Researcher: This site on YecD, an isochorismatase family protein from Pseudomonadota, mixes proline rings with histidines and charged side chains. How can a binder cover the nonpolar patches while satisfying the polar groups between them?

The target sequence is: MRSPLPPRGAVLLLIDLQCAIDHPSWGERNNPGAERQVARLLAHWRAQGWPVWHVRHDSTDATSHYRPGQPGHAFKPETAPIAGESIIPKQTNSAFIGTDLEKTLRDHGHDALVVAGVITNNSVEATVRMAGNLGLQAWLVADGCFTFARTDWHGTPRSAEDIHAMSLANLDGEYCTVVTADALLNALG

The starting minibinder, 65 residues long, is: GLSLERINALAEEYKKTNTEIHYLLVKVYMKLDDWLMAYEKGEAKEEDFIAIEKEFDEILEKIAQ

The predicted pose of the binder on its target:
Amino acid sequence: MRSPLPPRGAVLLLIDLQCAIDHPSWGERNNPGAERQVARLLAHWRAQGWPVWHVRHDSTDATSHYRPGQPGHAFKPETAPIAGESIIPKQTNSAFIGTDLEKTLRDHGHDALVVAGVITNNSVEATVRMAGNLGLQAWLVADGCFTFARTDWHGTPRSAEDIHAMSLANLDGEYCTVVTADALLNALG
Amino acid sequence: GLSLERINALAEEYKKTNTEIHYLLVKVYMKLDDWLMAYEKGEAKEEDFIAIEKEFDEILEKIAQ
Repeated sequence: MRSPLPPRGAVLLLIDLQCAIDHPSWGERNNPGAERQVARLLAHWRAQGWPVWHVRHDSTDATSHYRPGQPGHAFKPETAPIAGESIIPKQTNSAFIGTDLEKTLRDHGHDALVVAGVITNNSVEATVRMAGNLGLQAWLVADGCFTFARTDWHGTPRSAEDIHAMSLANLDGEYCTVVTADALLNALG
Repeated sequence: GLSLERINALAEEYKKTNTEIHYLLVKVYMKLDDWLMAYEKGEAKEEDFIAIEKEFDEILEKIAQ
């Protein structure tokens, strides 16, 4: 039986919430309030003294705004790390590949993650899917994530919300439990 | 003049004091960064630079208010 809610003290893991995501080339996004929901989770985790870890994407593509050394790479102010919060740099979509994330979680005795960030169907999905395969318990905050519209494999335009919803559906129950920020804050309050 | 260095310096100046201005400056930075990469490839359009410059000037006007 899958637990519907994370334990108190679960790691809040924030994925790729950097200024690069605001570049116009991404197109139309869903969940315009996602950063606000993440900020609410951060405020609660900080007030409780629970662990907050930030995954930072360090693109190796010289044309990417996620590459280090320019302001697109910087964390977005609303969700930025503070002193005492860990930063996990990654160069792939999975926060577990080529990083110390799994080792650090195990070393601290953490086996429960609450995940939010961007984009739903890339780094978020890759990371949550890997967490499930590693035997970690993951809760994915649906309204703390977003993605962008794209054309599917058959050439059909899909809205950002369509892409987001399908990614969540593929993960829920198999690799994680999908929740909302309100459900978490009401339960863990 | 319009430069990546100047835009970044202004973005850092407003990071803690005016988040709206900060975001606008980072966005203009990224647009100019793209334009400069296109320029190095011989693909840049002058009209795109002029639009970026106008956008930056509009931000400066907001700062002056």

Modeller: It begins by laying its second helix across the site, from the target's Pro77 past Pro71 to His23 and His65. Every structure and effect here is computed rather than measured, with outcomes resting on how a prediction model rates the interface. Each round starts from the baseline, the best design so far.

Researcher: The binder's Asp57, in helix 3, has no steady target contact. With D57E, would the complex be more or less stable?

Modeller: About equally stable in the prediction, so the baseline stays. Glu57 keeps the charge and also makes no lasting contact. Elsewhere, the binder's Val26 loses touch with the target's Cys19.

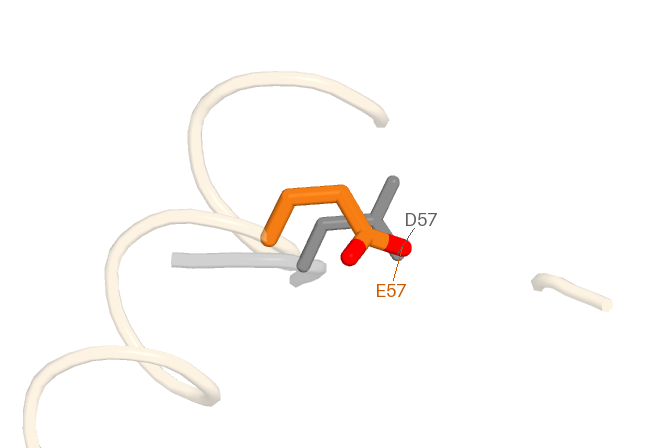
D57E, with no target residue near enough to draw; close-ups show old side chains in gray, new ones in orange and target residues in blue. Throughout, dashed lines are the polar contacts of just the one model drawn; the text goes by what most predictions agree on, which may be fewer bonds.

Researcher: In helix 2, Lys27 grazes the target's Asp22, Met30 rests against its Ala20, His23 and His65, and Asp33 forms a salt bridge with its Arg67. True or false: K27E, M30R and D33P together would outperform the baseline.

Modeller: False, they are predicted to underperform and are dropped. No reliable binding position emerges. Proline may disrupt the helix and cannot keep the salt bridge, but either charge change could also hurt.

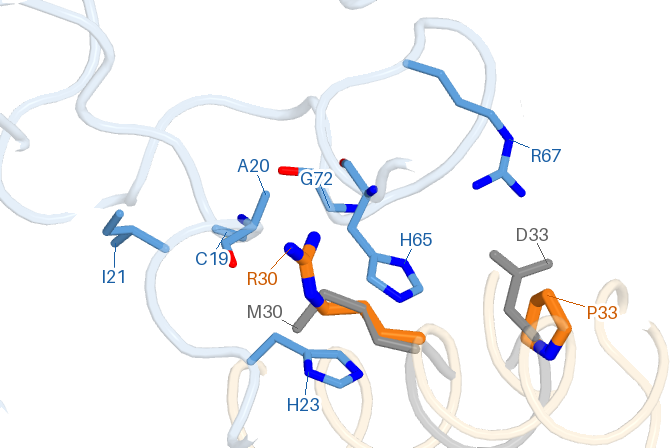
M30R and D33P, laid onto the earlier pose, with target His23, His65 and Arg67.

Researcher: The binder's His22 lies against the target's Pro77, and Met30 against its Ala20 and histidine pair. Should I expect H22I with M30T to leave binding intact, or change it?

Modeller: Expect a change for the worse, so neither is kept. The binder cannot be placed with confidence. Both replacements branch near the backbone and may lack the reach of the originals.

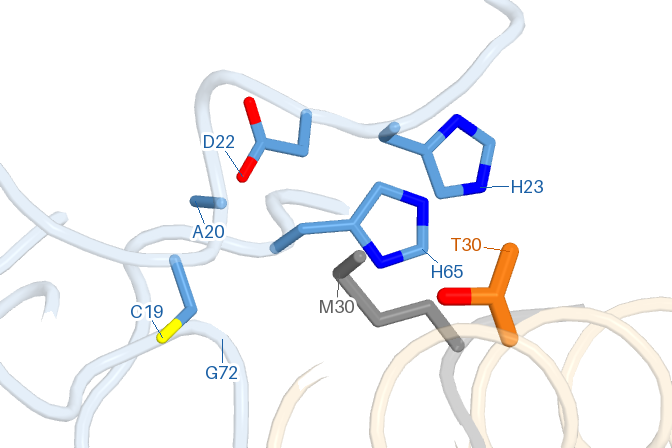
M30T with target Ala20, His23 and His65.

Researcher: The binder's Tyr23 touches the target's Pro77 and Glu78, hydrogen bonding to the latter. Asp33 pairs with target Arg67, and Asp34 hydrogen bonds to target His23 and His65. Evaluate the effect of Y23Q, D33I and D34N on affinity.

Modeller: Predicted affinity decreases, and the baseline stands. The new geometry is uncertain. Losing an aromatic ring and both negative charges could be costly, though their shares cannot be separated.

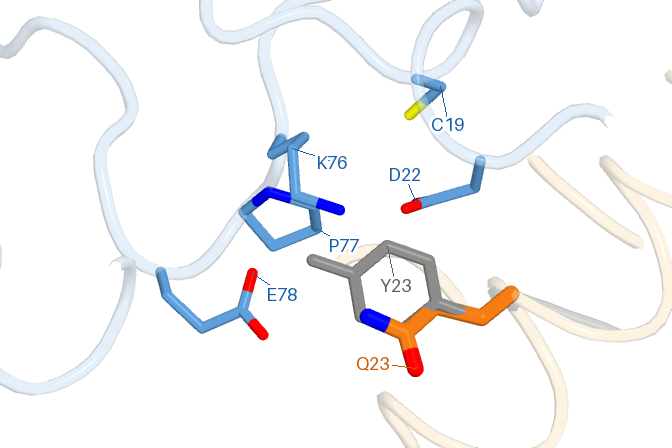
Y23Q, laid onto the earlier pose, with target Lys76, Pro77 and Glu78.

Researcher: The binder's Tyr29 covers the target's Gln70 and Pro71, while Lys31 meets its Pro24. Categorise Y29K with K31G: affinity-enhancing, reducing or neutral?

Modeller: Affinity-reducing, as modelled, and both are discarded. There is no dependable pose to inspect. Lysine may be a poor substitute for a ring against proline, and glycine may loosen the helix.

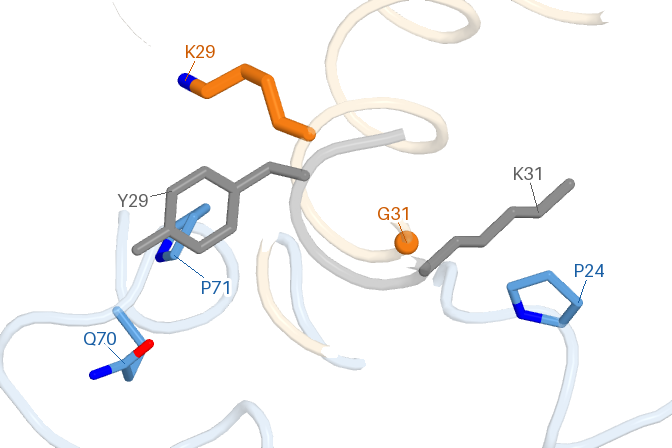
Y29K and K31G with target Pro24, Gln70 and Pro71.

Researcher: M30Q and D33T replace the methionine beside the target's histidines and the aspartate paired with its Arg67. Would that complex be more or less stable?

Modeller: Less stable, by prediction, so the starting design remains. Its replacement has no clear binding position. Glutamine makes a packing side chain polar, and threonine removes the salt bridge's negative charge; either might explain it.

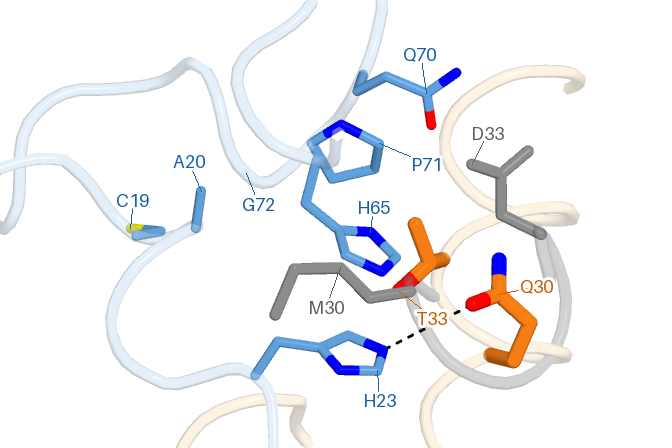
M30Q and D33T with target Ala20, His23 and His65.

Researcher: Lys15, in the binder's first helix, only brushes the target's Ala74, as Lys27 does its Asp22. True or false: K15Y with K27F would outperform the baseline.

Modeller: True in the prediction, and this becomes the baseline. Tyr15 hydrogen bonds to the backbone of target Phe75 and lies against Pro77, while Phe27 rests on target Asp22. The binder's Thr19 and Val26 lose contact with target Pro77 and Cys19, respectively. The rings probably turn glancing contacts into fuller ones, though this round cannot divide the credit.

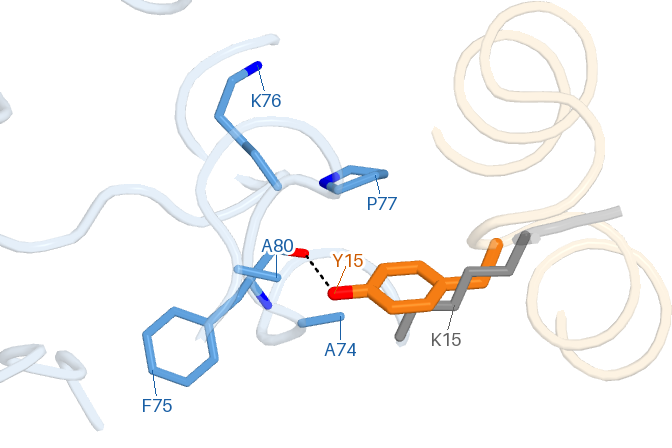
K15Y with target Ala74, Phe75 and Pro77.

Researcher: Asn8, also in helix 1, touches the target's Pro71, and Asp33 still pairs with its Arg67. Would N8A with D33G leave binding intact, or change it?

Modeller: Change it for the worse, as computed, so both are dropped. Ala8 still touches Pro71, but Gly33 has no steady partner. The lost salt bridge and glycine's flexibility are likely causes, although N8A is not cleared.

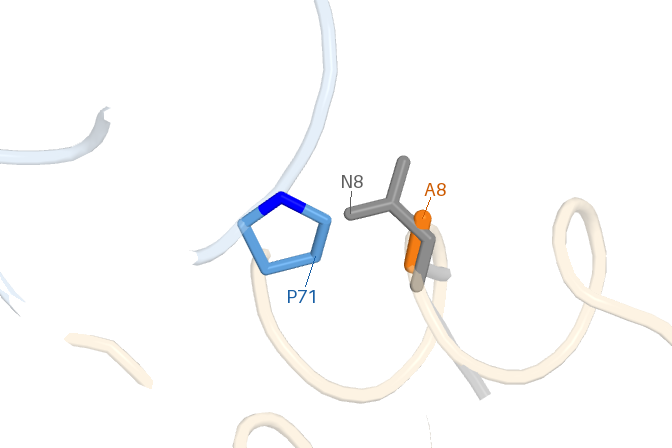
N8A with target Pro71.

Researcher: The binder's Lys31 now only skims the target's Pro24. Evaluate the effect of K31Q on affinity.

Modeller: Predicted affinity increases, and Gln31 joins the baseline. It has no persistent target contact, so the contacts do not explain the gain.

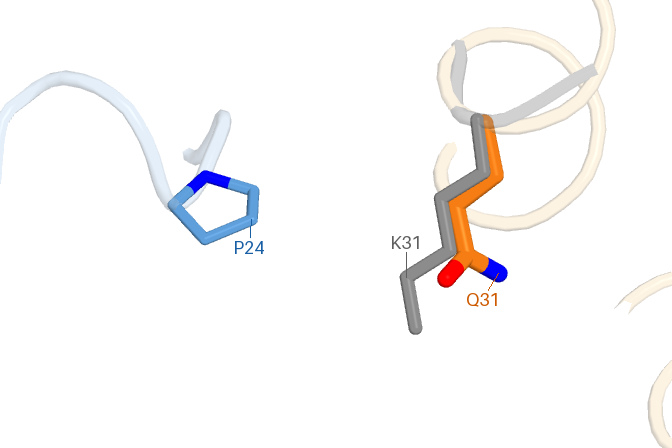
K31Q with target Pro24.

Researcher: The binder's Tyr29 still sits on the target's Gln70 and Pro71. Is Y29W affinity-enhancing, reducing or neutral?

Modeller: Affinity-neutral in the model, so tyrosine stays. Tryptophan covers the same residues, suggesting that either ring serves this patch.

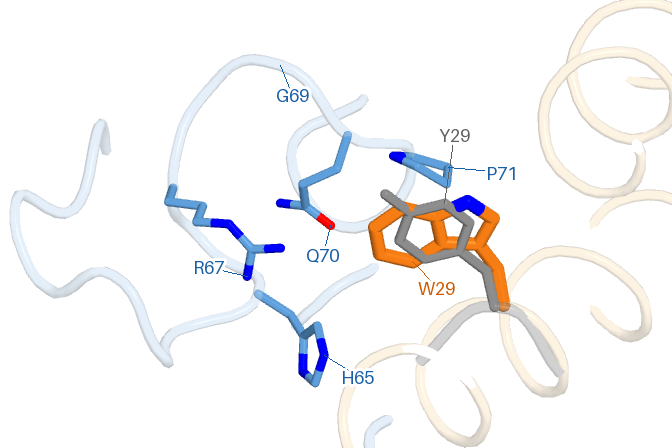
Y29W with target Arg67, Gln70 and Pro71.

Researcher: In this baseline, the binder's Phe27 leans on the target's Pro24. With F27S, would the complex be more or less stable?

Modeller: About equally stable, as predicted, and Phe27 is retained. Serine gives up the contact without evident cost, which suggests that Tyr15 mattered more when those two rings arrived together.

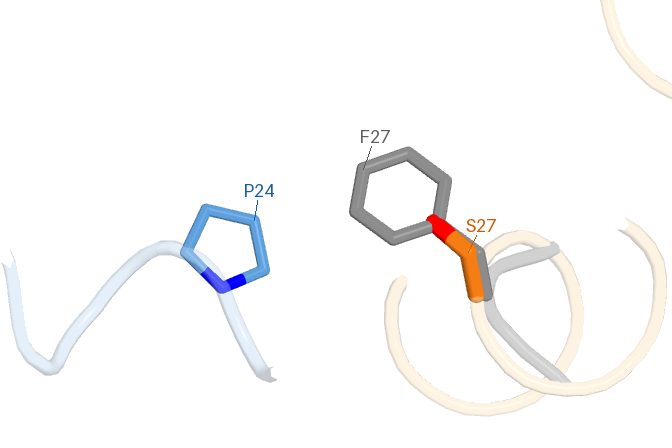
F27S with target Pro24.

Researcher: The binder's Tyr23 contacts the target's Pro77 and hydrogen bonds to its Glu78, while Val26 touches its Pro71. True or false: Y23I with V26P would outperform the baseline.

Modeller: False, it is predicted to underperform by a wide margin and is discarded. No trustworthy pose results. Proline probably distorts the middle of the main binding helix, and isoleucine offers neither tyrosine's ring nor its hydroxyl.

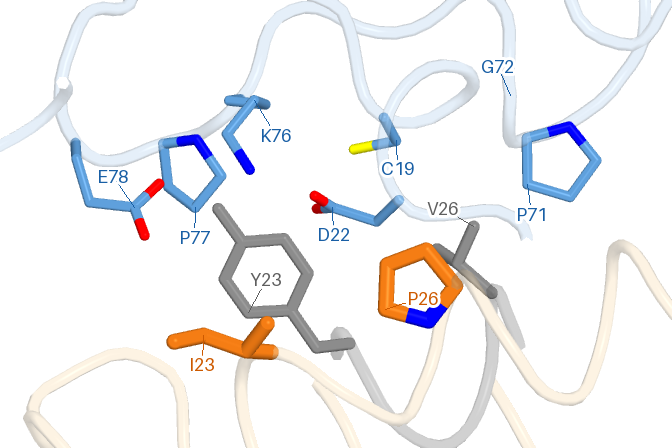
Y23I and V26P with target Pro71, Pro77 and Glu78.

Researcher: The binder's His22 meets target Pro77, Tyr29 meets target Gln70 and Pro71, and Met30 meets target His23 and His65. Should I expect H22F, Y29W and M30F to leave binding intact, or change it?

Modeller: Expect a change for the better, and all three carry forward. Each keeps those contacts, while Phe22 adds the target's Cys19 and Phe30 its Gly72. Binder Tyr23 gains a hydrogen bond to target Lys76, and binder Asp34 loses its bond to His65. Since Y29W alone ties, fuller packing by the phenylalanines is a plausible cause, but neither is isolated.

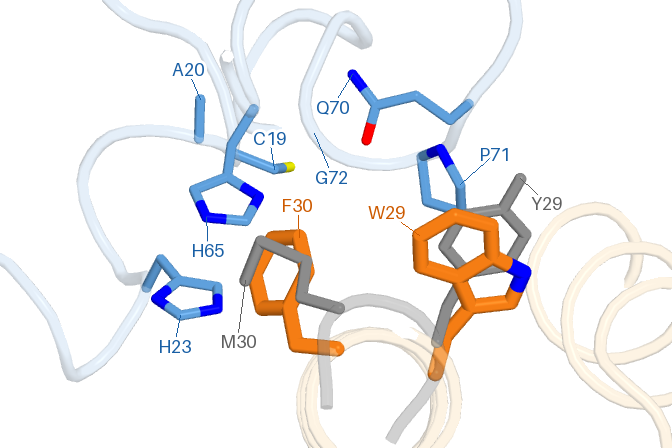
M30F and Y29W with target His23, His65, Pro71 and Gly72.

Researcher: The binder's Lys16 in helix 1, Gln31 in helix 2 and Ala44 in a loop all lack steady target contacts. Evaluate the effect of K16S, Q31K and A44G on affinity.

Modeller: Computed affinity increases, making this the baseline. None of the new residues holds a contact, although binder Phe27 again rests on target Asp22. That hardly explains the gain. With lysine back at 31, glutamine there is evidently not required.

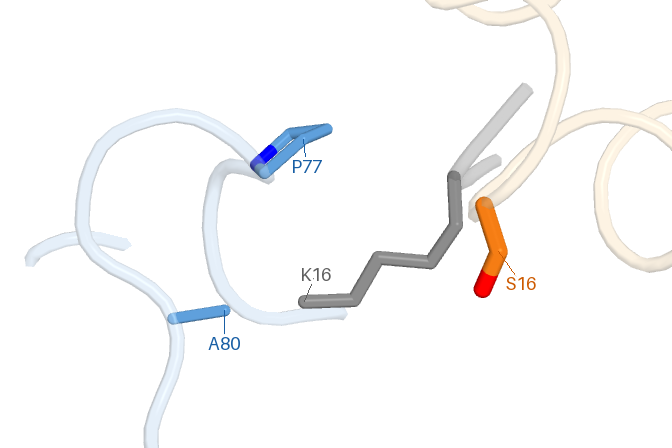
K16S with target Pro77 and Ala80.

Researcher: The binder's Leu2 in a loop, Thr17 in helix 1 and Asp57 likewise make no lasting target contact. Categorise L2V, T17S and D57E together: enhancing, reducing or neutral?

Modeller: Affinity-neutral by prediction, so none is kept. These conservative changes create no contacts, which probably accounts for the tie.

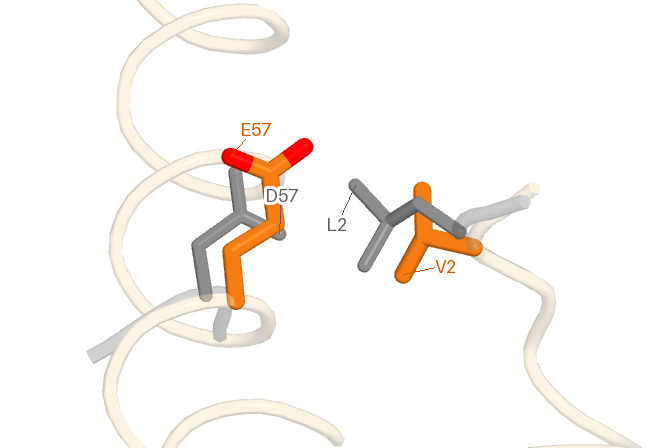
L2V and D57E, with no target residue near enough to draw.

Researcher: The binder's Phe22 lies against the target's Cys19 and Pro77, and Phe30 now against its His23 and Gly72. With F22M and F30K, would the complex be more or less stable?

Modeller: Far less stable in the prediction, so both phenylalanines stay. The variant cannot be placed reliably. Removing both rings probably costs packing, and lysine may bring charge where a nonpolar group fits better.

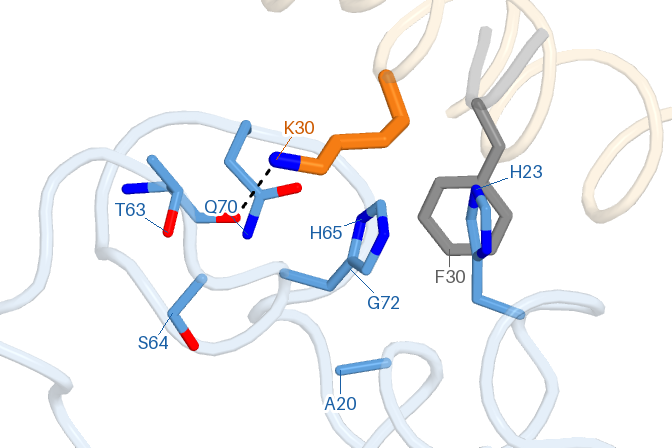
F30K with target His23, His65 and Gly72.

Researcher: The binder's Asp57 still has no steady partner on the target. True or false: D57E alone would outperform this baseline.

Modeller: False, the two are predicted to tie, and the baseline holds. Glu57 remains away from the interface, where its extra length presumably matters little.

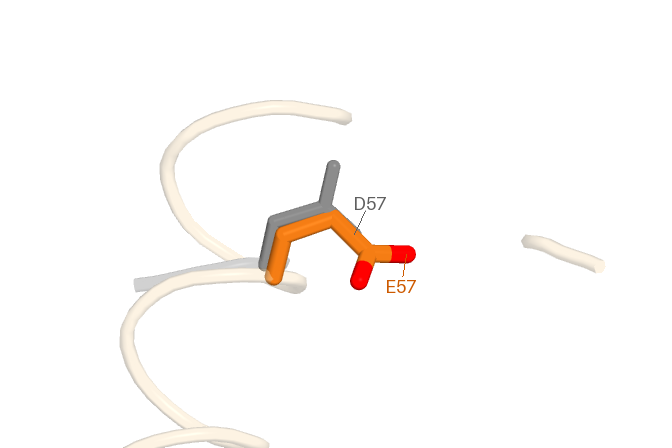
D57E, with no target residue near enough to draw.

Researcher: Which design is best overall?

Modeller: The one carrying K15Y, K16S, H22F, K27F, Y29W, M30F and A44G. It is predicted to bind far better than the start, with a confidently modelled interface.

Its sequence is: GLSLERINALAEEYYSTNTEIFYLLVFVWFKLDDWLMAYEKGEGKEEDFIAIEKEFDEILEKIAQ

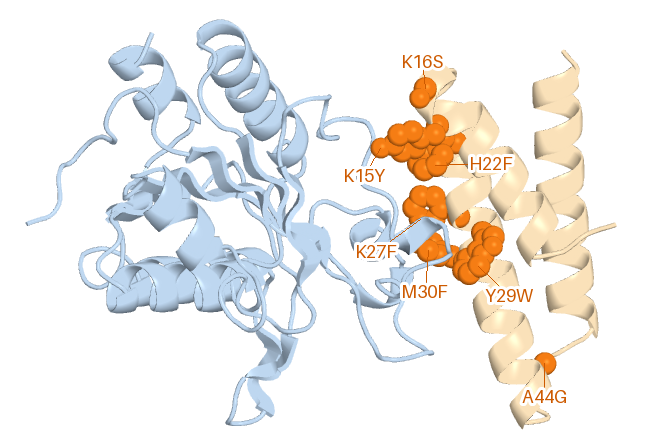
The final complex, with the target pale blue, the binder pale orange and side chains that differ from the start as orange spheres.

Researcher: What does this target want from a binder?

Modeller: The predictions favor aromatic rings over its prolines. The binder's Tyr15, Phe22 and Tyr23 gather around target Pro77, alongside Thr19. The tyrosines also supply hydrogen bonds, Tyr15 to the target's Phe75 backbone and Tyr23 to its Lys76 and Glu78. Target Pro71 is covered by the binder's Asn8, Val26 and a ring at 29, where tyrosine and tryptophan tie.

Farther along, the predictions favor a large nonpolar side chain at binder position 30, against target His23 and Gly72, followed by aspartates at 33 and 34 to meet target Arg67 and His23. Binder position 27 tolerates serine, and conservative changes at 2, 17 and 57 make little difference.

They disfavor proline or glycine within helix 2, small or polar replacements at 30, and loss of Asp33 or the rings at 22, 23 and 29. Those warnings all come from combined changes, so the cost at any single position remains an inference.